# Fitting a minibinder to a MerR regulator

This site on the target, a DNA-binding MerR transcriptional regulator from Actinomycetes, posed a mixed chemical problem. Leucines, an alanine and a tyrosine offered nonpolar surface, but beside them lay arginines, a glutamate and a polar loop. A binder had to cover the greasy parts while finding partners for any polar groups it took away from water.

Target sequence: MRIGTLSRRTGVSIRLLRYYEEQGLLAPRRLPSGYREYGEADVRTVRSIRTLLAAGLSTRTIAELLPCMVDDGEGPAPGCADLLPDLYRERERLDGAIADLVAARAALDTIIATTPPREPDDLDDLGDTGDLDGTDSRCSATAR

Starting binder, 64 residues: FLARLWDIGAEIVDELEEEGVTEESKARARRRFGRLIARYEAIQDNPEFRADLIRMFEEFLAEA

The predicted pose of the binder on its target:
Amino acid sequence: MRIGTLSRRTGVSIRLLRYYEEQGLLAPRRLPSGYREYGEADVRTVRSIRTLLAAGLSTRTIAELLPCMVDDGEGPAPGCADLLPDLYRERERLDGAIADLVAARAALDTIIATTPPREPDDLDDLGDTGDLDGTDSRCSATAR
Amino acid sequence: FLARLWDIGAEIVDELEEEGVTEESKARARRRFGRLIARYEAIQDNPEFRADLIRMFEEFLAEA
Repeated sequence: MRIGTLSRRTGVSIRLLRYYEEQGLLAPRRLPSGYREYGEADVRTVRSIRTLLAAGLSTRTIAELLPCMVDDGEGPAPGCADLLPDLYRERERLDGAIADLVAARAALDTIIATTPPREPDDLDDLGDTGDLDGTDSRCSATAR
Repeated sequence: FLARLWDIGAEIVDELEEEGVTEESKARARRRFGRLIARYEAIQDNPEFRADLIRMFEEFLAEA
């Protein structure tokens, strides 16, 4: 397929697909006519690139990872173990990002749980019932 | 969603080429993309990813 078809199938602009090629993330083969030809493997590669970009990985790191991730029947390429320090660094960054998102969700949960309903002058808080609770202050379910 | 930032960067430059490439239109494009990156940084601090996006965008502008 040509670059225009690849763009339509992946939803990635032609400009960005050319950038992927420049960064070494795509390597289309050349037809005898001189045109670049993309295959189904390139569709999968572009989708993998998008997934890794969505995870916040740099294009440099992605370029190093793709040869080790490719399911071409050859298994991991020689030298993939040399990437282990880089892979651990990226995993650590991902773990931090996951922790940040978990913390953000917990903060929202707290805000939601402690925000009273919008109802003005709630039914619970009629001015005439001011004597209802003065004694519950001994709610001593204090954790020491 | 992060992958969309790359697509948006390319779209901004494609639009720039359609309207006319000038130093003024490049400056507007930089401000527009810069605001998108700033919103990302407010949610998640990833300086390496941000630098990579900026490099991509500046290369697109240089080719425009």

All structures and outcomes here were computed rather than measured, with each design judged at its predicted interface. The binder met the target mainly through helices 1 and 4. Each round made substitutions in the working design, meaning the best binder so far.

## Round 1: position 56

Changing methionine 56 to tyrosine, in helix 4, put the design far behind in the prediction. Met56 had rested against the target's Tyr19, and the variant could not be placed reliably on the target. A rigid ring may have been unable to fit where the flexible methionine did.

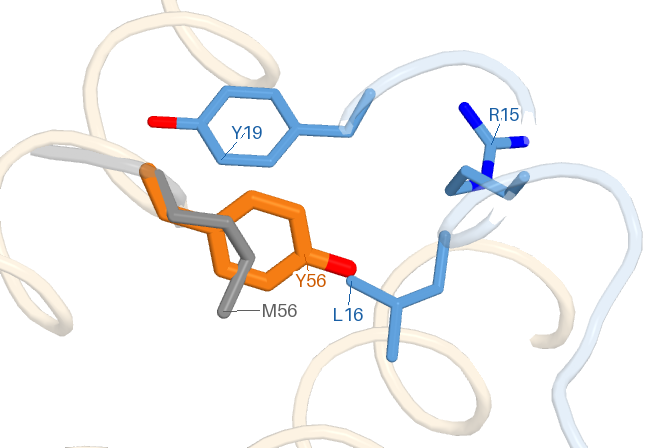
Methionine 56 (gray) to tyrosine (orange), laid onto the earlier pose, with target Arg15, Leu16 and Tyr19 in blue. Here and below, any dashes link polar atoms that lie close in one sampled model; the text follows the consensus of the predictions, so the two can differ.

## Round 2: position 3

The substitution of alanine 3 to glutamine, in helix 1, was expected to reduce affinity. Alanine's methyl group had sat against the target's Ala54, which glutamine only grazed. A longer, polar side chain apparently suited this close nonpolar contact less well.

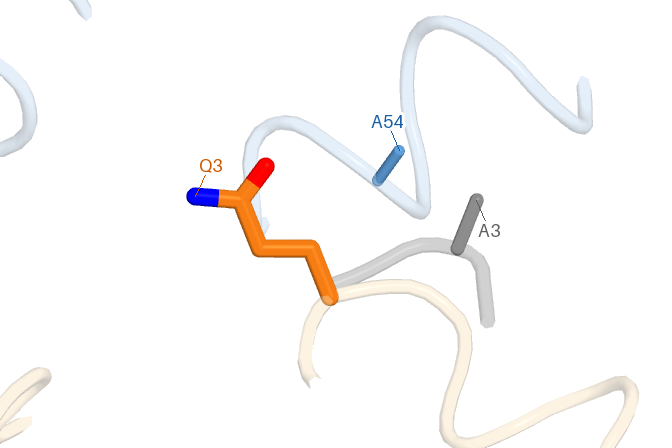
Alanine 3 to glutamine beside target Ala54, with the old binder laid onto the new pose.

## Round 3: positions 3 and 13

Alanine 3 to tryptophan and valine 13 to tryptophan, both in helix 1, together came out far behind in the prediction. The original residues had touched the target's Ala54 and Arg15, respectively, and no dependable pose emerged for the variant. Excess bulk was a likely cause, though either ring could have been responsible.

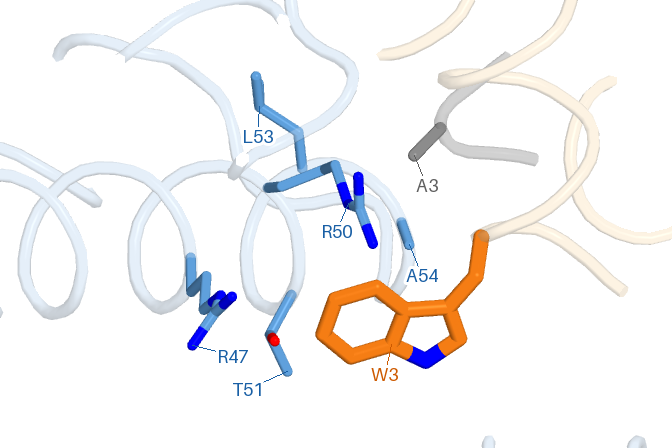
Alanine 3 to tryptophan, with target Arg50, Leu53 and Ala54.

## Round 4: positions 2 and 17

Leucine 2 to tyrosine, paired with glutamate 17 to leucine in the same helix, lowered the expected affinity. Tyr2 extended leucine's contact with target Ala54 to Ala55 and Gly56, and binder Trp6 gained contact with target Tyr19. However, Leu17 only brushed target Arg15, where glutamate had formed a salt bridge. Losing that charge pair may have outweighed the added packing.

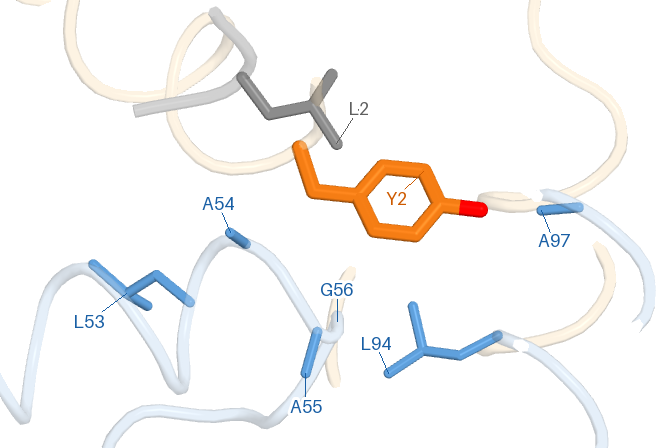
Leucine 2 to tyrosine, with target Ala54, Ala55 and Gly56.

## Round 5: position 52

With aspartate 52 changed to asparagine in helix 4, the design fell behind in the prediction. Asp52 had lain against the target's loop at Ser58 and Thr59, hydrogen bonding to both the backbone and side chain of Thr59. The variant's placement was uncertain. Since asparagine is similar in size but neutral, the result suggested that the loop favored a carboxylate, with its two hydrogen-bond-accepting oxygens.

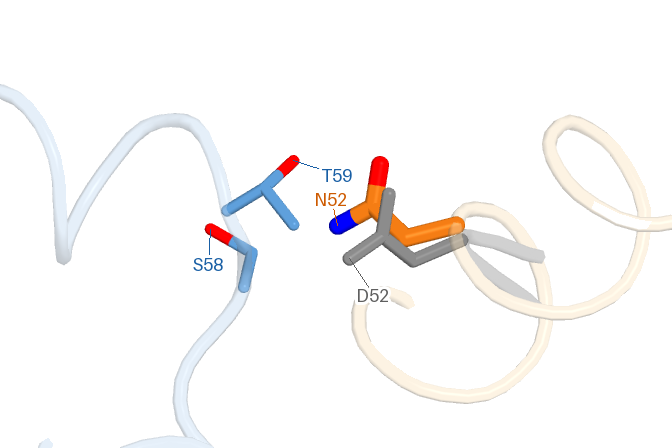
Aspartate 52 to asparagine, with target Ser58 and Thr59.

## Round 6: positions 43 and 59

Isoleucine 43 to valine in helix 3 and glutamate 59 to arginine in helix 4 together came out ahead in the prediction. Binder Glu59 had sat near the target's Glu22, placing two negative charges together. Arg59 instead formed a salt bridge with Glu22 and lay against both it and target Tyr19. A like-charge approach between binder Glu48 and target Glu90 also disappeared.

Position 43 made no lasting target contact in either form, so the charge reversal was the likelier cause, although it was not tested alone. This variant became the working design.

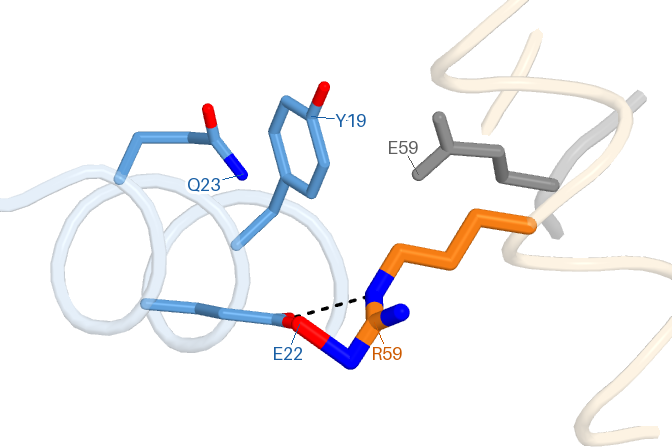
Glutamate 59 to arginine, with target Tyr19, Glu22 and Gln23.

## Round 7: positions 6 and 44

Tryptophan 6 to phenylalanine in helix 1, with glutamine 44 to phenylalanine in helix 3, was expected to reduce affinity relative to the new working design. Trp6 had spanned the target's Leu16, Leu53 and Thr59, whereas the smaller ring reached only the leucines. Neither residue at 44 steadily engaged the target, which made the shorter reach a plausible explanation.

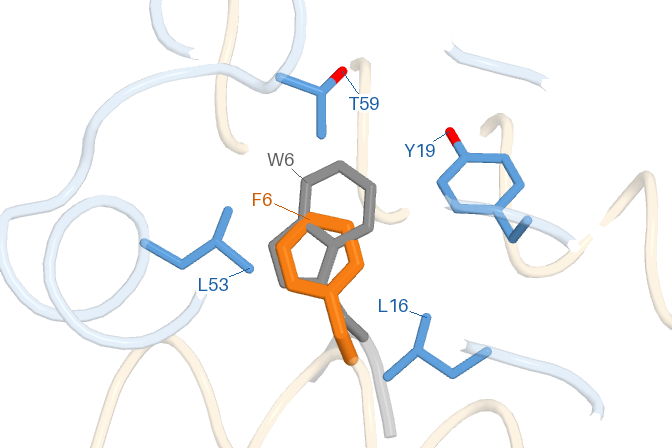
Tryptophan 6 to phenylalanine, with target Leu16, Tyr19, Leu53 and Thr59.

## Round 8: positions 3 and 17

Two helix 1 substitutions, alanine 3 to arginine and glutamate 17 to arginine, sharply reduced the predicted affinity. Ala3 had nestled against the target's Leu53 and Ala54, while Arg3 merely skimmed target Arg50 and Ala54. Arg17 replaced the salt bridge to target Arg15 with neighboring positive charges. Both poorer packing and repulsion may have contributed.

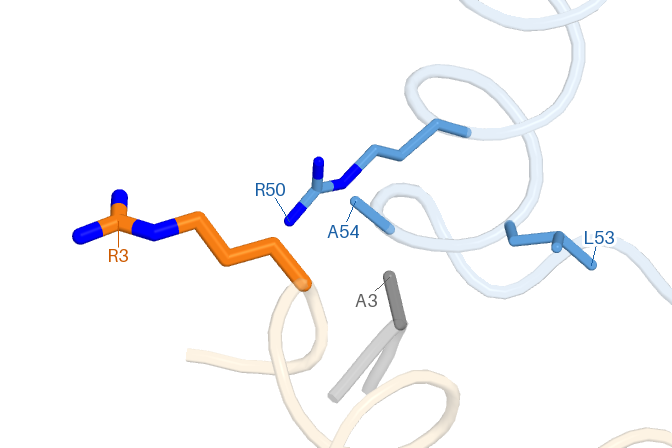
Alanine 3 to arginine, with target Arg50, Leu53 and Ala54.

## Round 9: position 13

Valine 13 to aspartate, in helix 1, left the design far behind in the prediction. Valine had leaned on the target's Arg15, and the variant found no convincing pose. An acid beside arginine can look attractive, but binder Asp14 and Glu17 already paired with that residue. A third acid may have crowded their charges while removing a compact nonpolar contact.

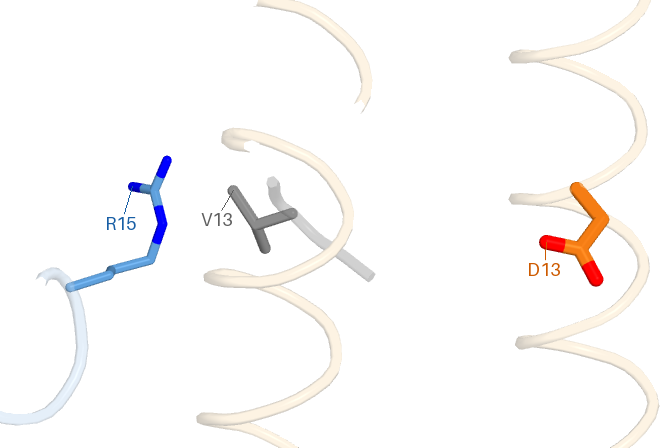
Valine 13 to aspartate, laid onto the earlier pose beside target Arg15.

## Round 10: positions 17 and 52

Combining glutamate 17 to valine with aspartate 52 to glutamine was expected to reduce affinity. Val17 lost the salt bridge to target Arg15 and hardly reached it. Gln52 kept the contact with target Ser58 and both hydrogen bonds to target Thr59, but no longer packed against the threonine.

Among other shifts, binder Glu48 gained a salt bridge to target Arg60, while binder Phe49 lost contact with target Leu57. The cost could not be assigned to either substitution alone.

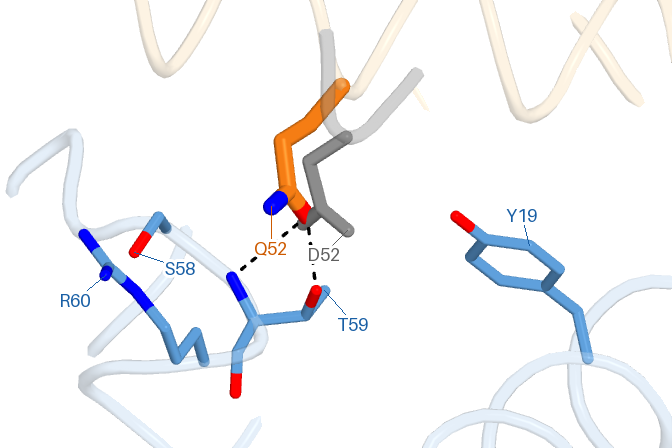
Aspartate 52 to glutamine, with target Ser58, Thr59 and Arg60.

## Round 11: position 46

Asparagine 46 to tyrosine, in the loop before helix 4, came out behind in the prediction. Asn46 had hydrogen bonded to the backbone of target Gly56 and touched target Arg93. Tyrosine lay against both but hydrogen bonded to Arg93 instead, and binder Phe49 again lost target Leu57. The new contacts apparently did not repay these losses.

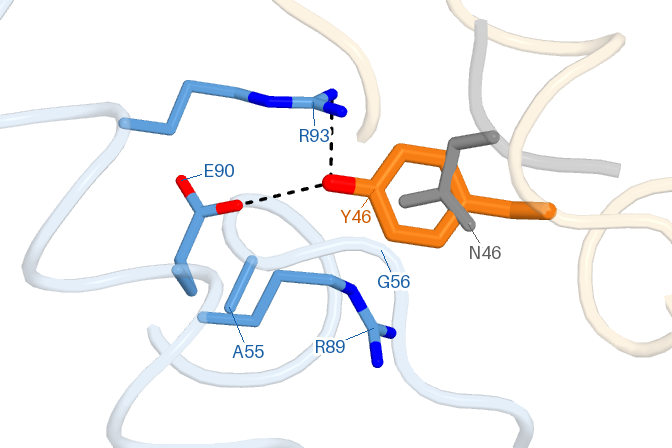
Asparagine 46 to tyrosine, with target Gly56, Glu90 and Arg93.

## Round 12: position 46

Changing asparagine 46 to glutamate lowered the expected affinity. Glu46 lost the bond to target Gly56 and made only glancing contact with target Arg93, despite their opposite charges. Glutamate lacks asparagine's hydrogen-bond donor and tyrosine is much larger, so both results suggested that a short amide suited this backbone contact.

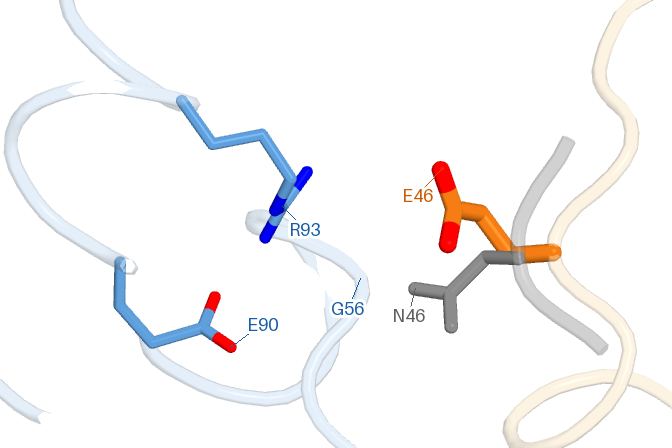
Asparagine 46 to glutamate, with target Gly56, Glu90 and Arg93.

## Round 13: positions 52 and 59

Aspartate 52 to tyrosine and arginine 59 to histidine, both in helix 4, were expected to reduce affinity greatly. No trustworthy pose remained from which to read new contacts. Tyrosine may have disrupted the hydrogen bonds to target Thr59, while the shorter, mostly neutral histidine was probably a poor replacement in the salt bridge to target Glu22.

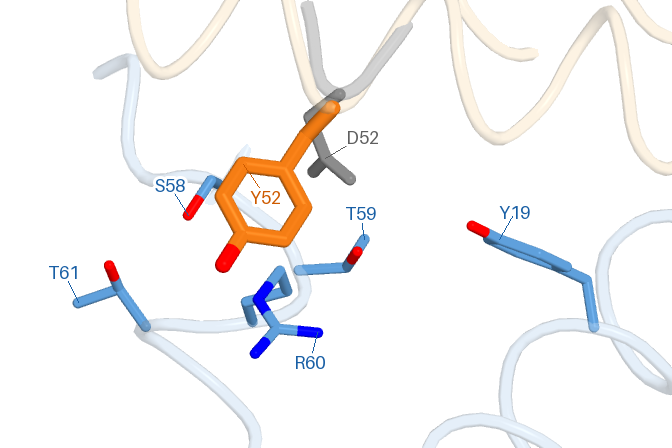
Aspartate 52 to tyrosine, laid onto the earlier pose, with target Ser58, Thr59 and Arg60.

## Round 14: positions 46 and 52

The variant carrying asparagine 46 to glycine and aspartate 52 to serine fell far behind in the prediction. Its position on the target was unresolved. Both original side chains had bonded to the target's loop backbone, at Gly56 and Thr59, so shortening them together may have removed two anchors at once.

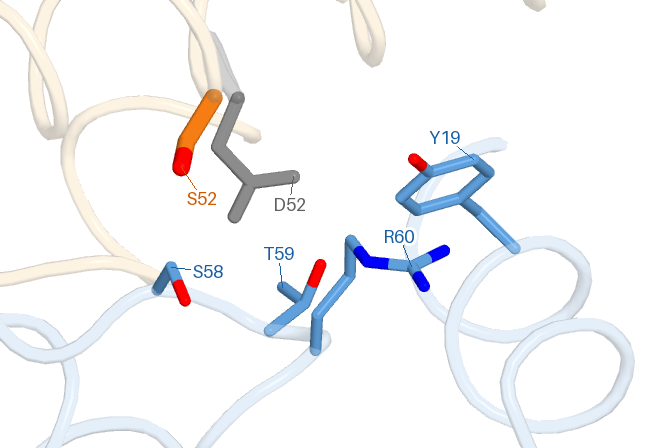
Aspartate 52 to serine, laid onto the earlier pose, with target Ser58, Thr59 and Arg60.

## Round 15: positions 13 and 55

Valine 13 to tryptophan in helix 1, together with arginine 55 to aspartate in helix 4, brought a large drop in predicted affinity. Val13 had contacted target Arg15, and Arg55 had sat near the like-charged target Arg60. Without a reliable pose, any relief of that repulsion could not be seen. Trp13 had also appeared in round 3, making its bulk a suspect, though it was never isolated.

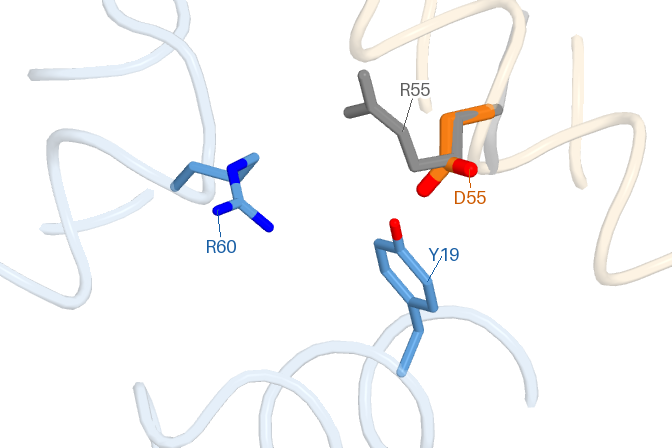
Arginine 55 to aspartate, laid onto the earlier pose, with target Tyr19 and Arg60.

## Round 16: position 1

Phenylalanine 1 to serine, at the binder's amino terminus, came out far ahead in the prediction. Phe1 had made no steady contact with the target, and Ser1 only grazed target Ala54, so the contacts did not explain a gain this large. Serine often caps the start of a helix, but such a role here was conjecture. The substitution was kept.

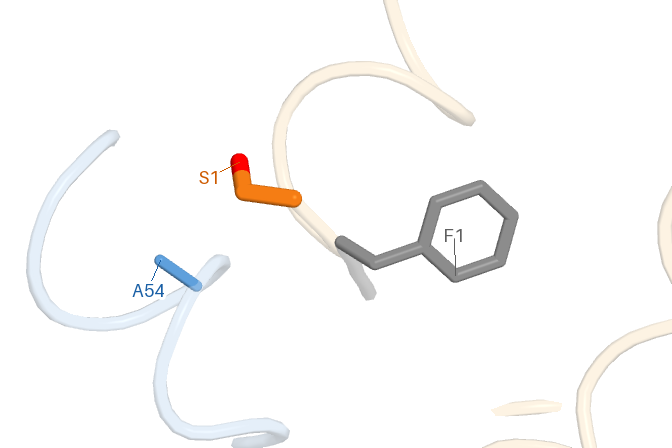
Phenylalanine 1 to serine, beside target Ala54.

## The resulting design

The best design overall came from round 16 and carried phenylalanine 1 to serine, isoleucine 43 to valine and glutamate 59 to arginine. It finished far ahead of the start in the prediction, with a confidently modelled interface.

Final sequence: SLARLWDIGAEIVDELEEEGVTEESKARARRRFGRLIARYEAVQDNPEFRADLIRMFERFLAEA

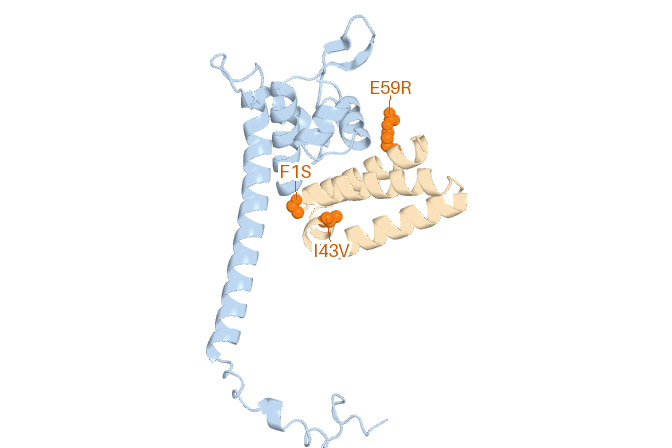
The whole final complex, with the target pale blue, the binder pale orange and side chains that differ from the start as orange spheres.

## What this target wants from a binder

Along helix 1, the predictions favored a small alanine at position 3 against target Leu53 and Ala54, and a broad tryptophan at 6 across target Leu16, Leu53 and Thr59. Acids met the target's arginines, with binder Asp7 pairing with Arg50, and binder Asp14 and Glu17 with Arg15. The binder's compact Ala10 and Val13 also supported that second arginine.

At the target's loop, the favored residues were short, polar hydrogen-bond partners: asparagine at binder position 46 for Gly56, and aspartate at 52 for Thr59. Binder Phe49 packed alongside them. Farther along helix 4, Met56 and Phe60 covered target Tyr19, and arginine at 59 appeared to suit target Glu22. Serine was strongly preferred to phenylalanine at position 1, for reasons that remained unclear.

The predictions argued against longer side chains at 3, an acid at 13, tyrosine at 56, and the replacements tried for Asn46 and Asp52. With less certainty, because the evidence came from paired substitutions, they also discouraged a smaller ring at 6, a bulky one at 13, and loss of the negative charge at 17.